# Replacements in a minibinder against FlgN

The starting design was a 70-residue, three-helix minibinder directed at the flagellar biosynthesis protein FlgN from Sphingomonadaceae. All structures and effects on binding here are a model's predictions, and none was measured.

Target sequence: MIAELSRLMTEQQIEIARGQVEINRQTQAMNLLKDRTALKEELFAAIKAREDEITFLGDPYGDHKPEALYALWKVENKAKVFFGEDVQSLVMKIGEQLKRRNDILMKIRHPKQKGDISMNDEATAAYSAIVELKDELGFAIDRYSSMGHIRMLD

Starting binder: HRRRRRLSPEELARIRAALERMLDEAERDGDGDDAEAFLEFLMRRAEDDGDDDYYELIEDVLSEWRRERQ

In silico complex, binder last:
Amino acid sequence: MIAELSRLMTEQQIEIARGQVEINRQTQAMNLLKDRTALKEELFAAIKAREDEITFLGDPYGDHKPEALYALWKVENKAKVFFGEDVQSLVMKIGEQLKRRNDILMKIRHPKQKGDISMNDEATAAYSAIVELKDELGFAIDRYSSMGHIRMLD
Amino acid sequence: HRRRRRLSPEELARIRAALERMLDEAERDGDGDDAEAFLEFLMRRAEDDGDDDYYELIEDVLSEWRRERQ
């Protein structure tokens, strides 16, 4: 009687503990999904801010105007924590193309270079690469969030 | 191999003001350590690019910033 009651109470306590572990796991997974979604939005906003700075402000100071670059640098560092190397590599490639485009636009806007049509083509190529890389980035991030499996560190 | 064009005094002043504004906002937001690391990143990038004017500007701004944070 007493030994059987003690066994039943132990089995109930184990089942309660298993339920609490599962709830904690689900809560952690939901928090990670929220953090990744927020980071995705922040990352694309930082990229757009840098793109706009390069394109619309006519900024000859590309690497010399730090506010959008600082925001992107911070979000890139966060991405190393929340996503795998494939996302980090894509963010780095976008940064390289943003720098490339800015350097080309600074040359085009310099007084002595006007008339070099190949630089306009190069600036367009950098823009097109950024568009393609942003699409790839969105896909890579969404695989972390929507597939439910961990393609972690291939 | 490739050198960046020299920055005019007006350009340097505008860039300095932008860096100082960014640092002031970062200090108010509690981001001071990250902003310091970022300026160190910019100095390395300026050095790699051979942009001596930008490197010296960032170094000056960072030195003043560190002194003010004491």

Binder helix 2 lay across a largely nonpolar patch, with Phe38 against target Pro66, Leu69, Tyr70 and Trp73, and Ala37 and Phe41 also on Trp73. Helix 1 ran along target Tyr61, His64 and Pro66, while helix 3 touched His64 through Tyr54. Binder Arg21, Asp31 and Asp49 formed salt bridges with target Glu67, Lys74 and Lys99, respectively.

Each variant was made from the best design so far, called the template.

## Arg4→Asn and Asp34→Tyr

This pair, compared with the template, was predicted to reduce affinity sharply, and the variant could not be placed reliably on the target. Arg4 had made no lasting contact, while Asp34 had grazed target Tyr70, Trp73 and Lys74. A bulky ring may have crowded that edge, though the replacements were not separated.

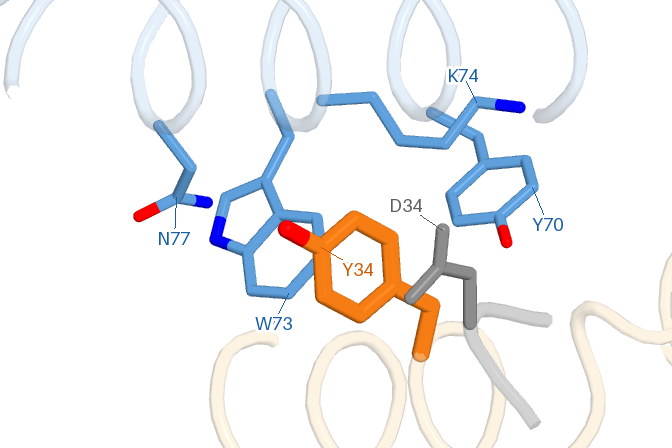
Asp34→Tyr near target Tyr70, Trp73, Lys74 and Asn77, with the old side chain gray, the new one orange and target residues blue. The close-ups each come from a single predicted structure, whose polar contacts are dashed; the text counts only contacts that most of the models share.

## Ser63→Ala and Trp65→Phe

The variant with Ser63→Ala and Trp65→Phe showed no change in computed affinity. Both helix 3 positions stayed clear of the target, so losing a hydroxyl and shrinking a ring presumably mattered little. The template was kept.

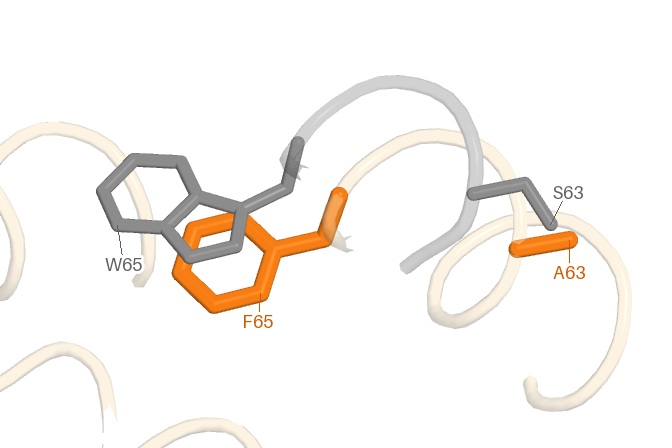
Ser63→Ala and Trp65→Phe, with no target residue near enough to draw.

## Phe41→Trp and Arg45→Glu

This variant was predicted to bind more avidly than the template. Phe41 had rested on target Trp73, and the larger indole reached Leu69 as well. Arg45 had put a positive charge beside target Lys99, whereas glutamate formed a salt bridge with it. Broader packing and relief of repulsion could each have helped.

The binder also shifted. Its Arg2 paired with target Asp103, its Glu25 came near the like-charged target Glu67, and its Arg14 and Ile15 left target Tyr61 and His64. The variant became the template.

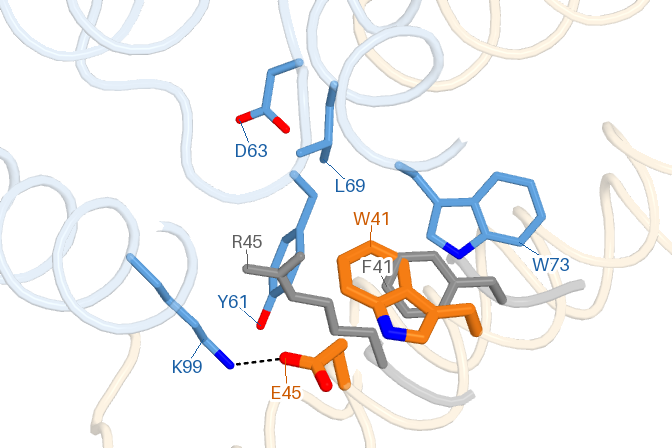
Phe41→Trp and Arg45→Glu with target Tyr61, Leu69, Trp73 and Lys99.

## Arg3→Glu and Glu25→Arg

The prediction for these two charge reversals was no change in binding. Position 3 stayed off the target. Arg25 removed the repulsion with target Glu67 but found no stable partner. Meanwhile, binder Arg2 lost its bridge to target Asp103 and binder Met22 lost contact with Glu67, which may have offset any benefit. Neither replacement was kept.

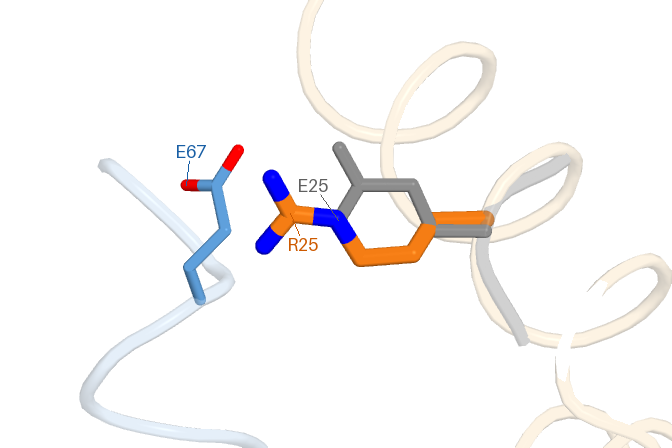
Glu25→Arg near target Glu67.

## Ala18→Ser and Ala46→Phe

Together, these replacements were predicted to weaken binding greatly. Ala18 had leaned on target Pro66, and serine instead hydrogen-bonded to the backbone of target His64. Ala46 had brushed target Tyr61, but phenylalanine made no consistent contact. Binder Ile15 regained His64, while the same Arg2 and Met22 contacts were lost as before. The large ring may have disturbed the binder's own packing, something these contacts could not establish.

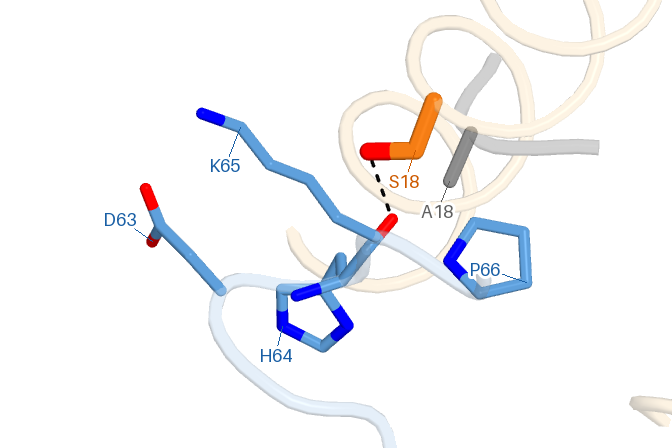
Ala18→Ser beside target Asp63, His64, Lys65 and Pro66.

## Ala18→Ser, Met22→Phe and Asp48→Arg

This triple variant gave a gain in computed affinity. Ser18 again traded packing on target Pro66 for a hydrogen bond to the His64 backbone, which suggested that Ala46→Phe had caused the previous loss. Met22 had touched target Pro66, Glu67 and Tyr70; Phe22 lay on Pro66 and Tyr70, whose rings suit a flat, rigid partner. Position 48 had no lasting contact either way, and binder Arg2 lost its bridge to target Asp103.

No single replacement could be credited, and all three entered the template.

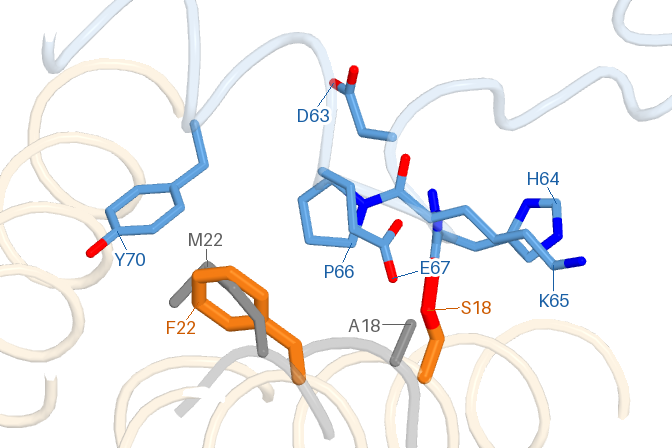
Ala18→Ser and Met22→Phe with target His64, Pro66, Glu67 and Tyr70.

## Leu7→Met and Phe38→Leu

This variant was expected to bind far less avidly than the template, and its placement was uncertain. Leu7 had sat against target Tyr61, and Phe38 amid target Pro66, Leu69, Tyr70 and Trp73. Leucine is smaller and lacks an aromatic face, so it plausibly filled that central site poorly, although Met7 may also have contributed.

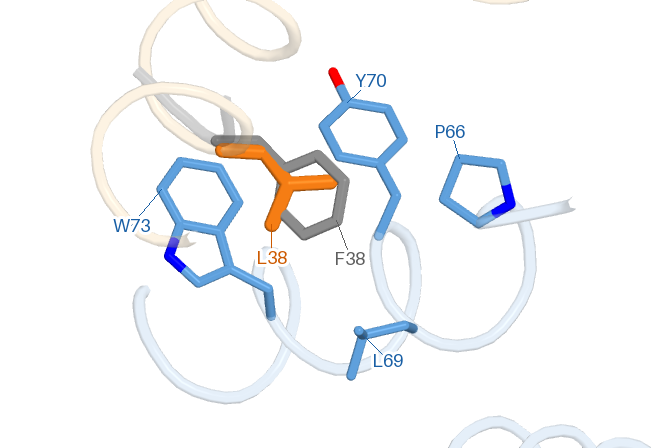
Phe38→Leu, with the variant laid onto the template's pose, among target Pro66, Leu69, Tyr70 and Trp73.

## Arg6→Tyr and Ala37→Glu

The computed verdict on this pair was unchanged binding. Arg6 had been free of the target, and tyrosine only skimmed target His110, Lys112 and Gln113. Glu37 lay against target Trp73 as alanine had, perhaps using its methylenes while leaving the charge in solvent. The template stayed as it was.

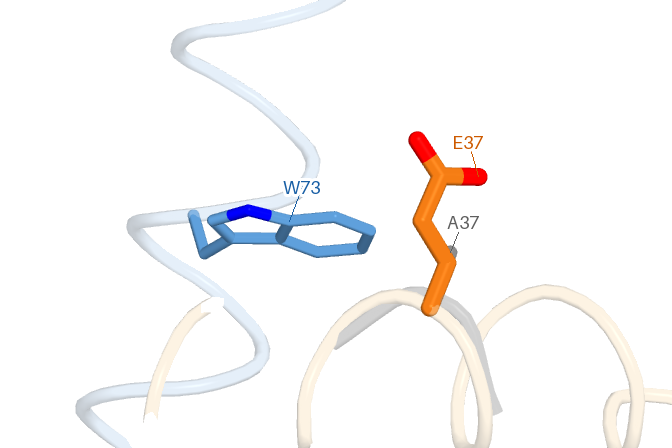
Ala37→Glu beside target Trp73.

## Glu11→Asp and Arg14→Lys

These conservative replacements were predicted to preserve affinity. Neither original residue held a contact in the template. Asp11 just reached target Tyr61 and Lys14 settled against target Gly62, apparently too lightly to matter. Neither was carried forward.

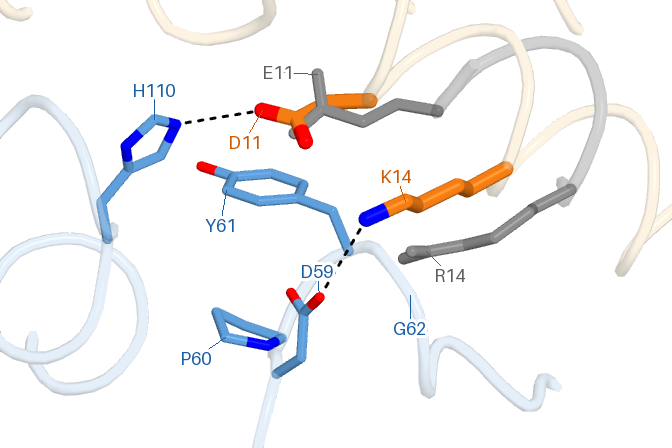
Glu11→Asp and Arg14→Lys near target Asp59, Pro60, Tyr61 and Gly62.

## Arg14→Gln and Glu25→Asp

This variant showed no change in modelled affinity and was not adopted. Position 14 remained out of contact, and the shorter Asp25 withdrew its charge from target Glu67. Easing that repulsion had now twice brought no net gain, suggesting that it cost little.

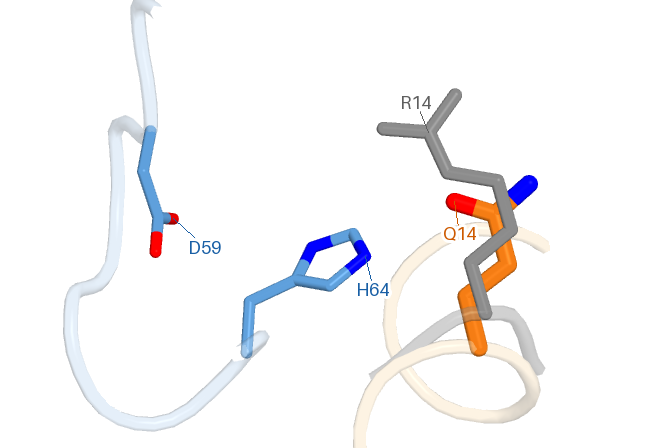
Arg14→Gln near target Asp59 and His64.

## Glu45→Leu and Asp49→Leu

The double leucine variant was predicted to bind much less avidly than the template. Glu45 had by then only grazed target Lys99, while Asp49 held a salt bridge to it. Leu45 lost touch, and Leu49 lay against the lysine without being able to balance its charge. Removing both acids probably took away a useful electrostatic attraction.

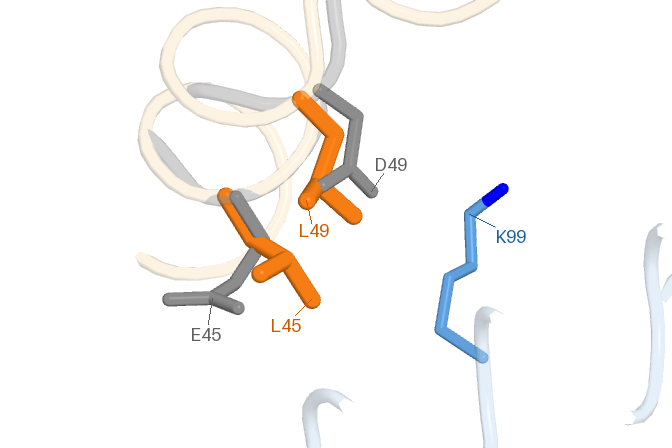
Glu45→Leu and Asp49→Leu near target Lys99, with the old binder laid onto the new pose.

## Glu11→Met and Phe22→Met

The prediction for this pair was a loss of affinity. Met11 added a contact with target Tyr61 that glutamate had lacked, and Met22 touched target Pro66 and Tyr70 just as phenylalanine had. The contacts alone did not explain the loss. A ring may fit position 22 better than a flexible chain, in line with the earlier gain, but Met11 could not be excluded.

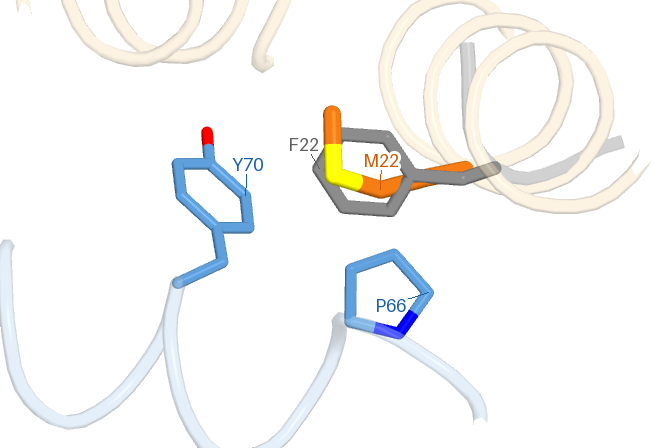
Phe22→Met against target Pro66 and Tyr70.

## Leu7→Thr, Phe38→Tyr and Glu45→Asp

Relative to the template, this combination was predicted to reduce affinity. Thr7 gave up leucine's contact with target Tyr61. Tyr38 kept target Leu69, Tyr70 and Trp73 but lost Pro66, possibly because its hydroxyl was awkward in a nonpolar site. Asp45 turned a glancing contact with target Lys99 into a salt bridge, which apparently did not make up for the lost packing.

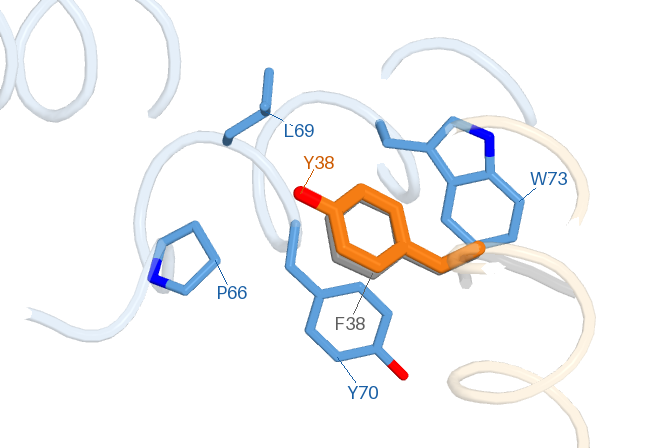
Phe38→Tyr among target Pro66, Leu69, Tyr70 and Trp73.

## Arg5→His, Ala35→Tyr and Phe38→Met

This variant suffered a large loss in computed affinity, with no dependable binding orientation. Arg5 had rested on and hydrogen-bonded to target His110. Ala35 had been close enough to target Tyr70 for a backbone hydrogen bond, probably leaving little room for a ring. Met38 also removed the aromatic group from the central patch. Any of these could have been responsible.

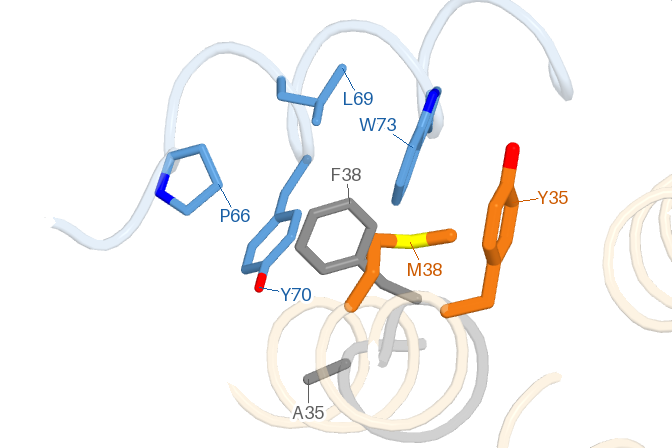
Ala35→Tyr and Phe38→Met with target Pro66, Leu69, Tyr70 and Trp73.

## Arg14→Lys and Asp34→Lys

This variant was expected to bind far more weakly than the template, and it too could not be positioned with confidence. Arg14 had no lasting contact, and lysine had been tolerated there before, so suspicion fell on position 34. Asp34 had lain against target Tyr70, near Lys74. Lysine added both length and a like charge; together with the Tyr34 variant, this suggested a preference for a short acid.

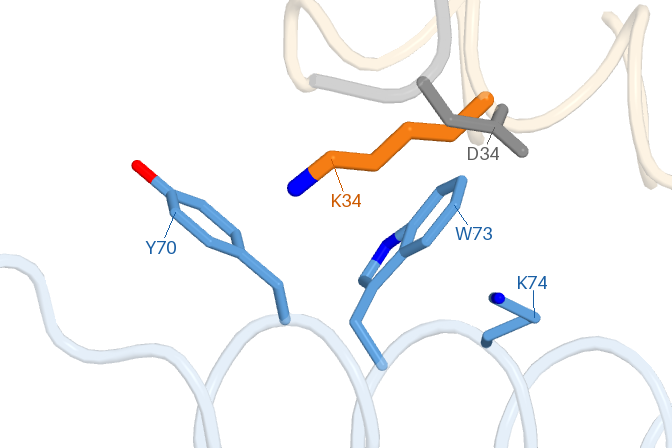
Asp34→Lys near target Tyr70, Trp73 and Lys74.

## Ile58→Val and Glu68→Met

The computed verdict on this pair was a gain in affinity. Neither helix 3 position touched the target before or after. Elsewhere, binder Arg3 came to lie against target Pro60 and Lys99, despite sharing the lysine's charge. The effect was presumably indirect, and the contacts did not show how it arose. Both replacements were kept.

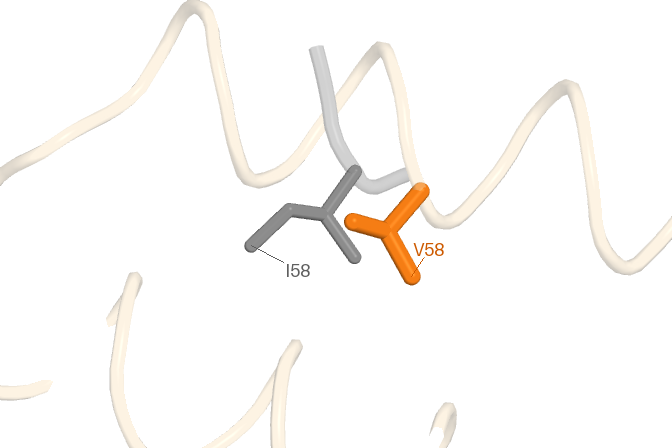
Ile58→Val, with no target residue near enough to draw.

## The best design

The best design carried Ala18→Ser, Met22→Phe, Phe41→Trp, Arg45→Glu, Asp48→Arg, Ile58→Val and Glu68→Met. It was predicted to bind far better than the starting design, and its interface was modelled with confidence.

Final binder: HRRRRRLSPEELARIRASLERFLDEAERDGDGDDAEAFLEWLMREAERDGDDDYYELVEDVLSEWRRMRQ

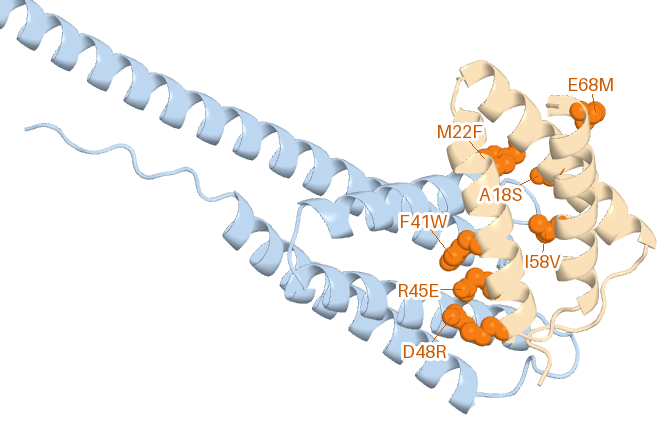
The final complex, with the target pale blue, the binder pale orange and side chains that differ from the start as orange spheres.

## What this target wants from a binder

The predictions favored aromatic side chains over the target's Pro66, Leu69, Tyr70 and Trp73: Phe38 in the middle, flanked by Phe22 and Trp41. Every variant that replaced Phe38 fared worse, though each carried other replacements too.

Around that core, they favored matched polar groups. In the best design, binder Arg21 paired with target Glu67, Asp31 with Lys74, and Asp49 with Lys99, while the small Ser18 hydrogen-bonded to the backbone of target Asp63 and His64. Binder Leu42, Asp49, Asp51 and Tyr54 gathered on target Tyr61. At the binder's N-terminus, Arg3, Arg4 and Arg5 engaged target Asp103, Asp63 and His110, respectively.

The predictions argued against removing both acids at binder positions 45 and 49, putting lysine or tyrosine at 34 and, more tentatively, adding large rings at 35 or 46 or replacing Leu7. Positions 14, 25 and 37 looked more forgiving.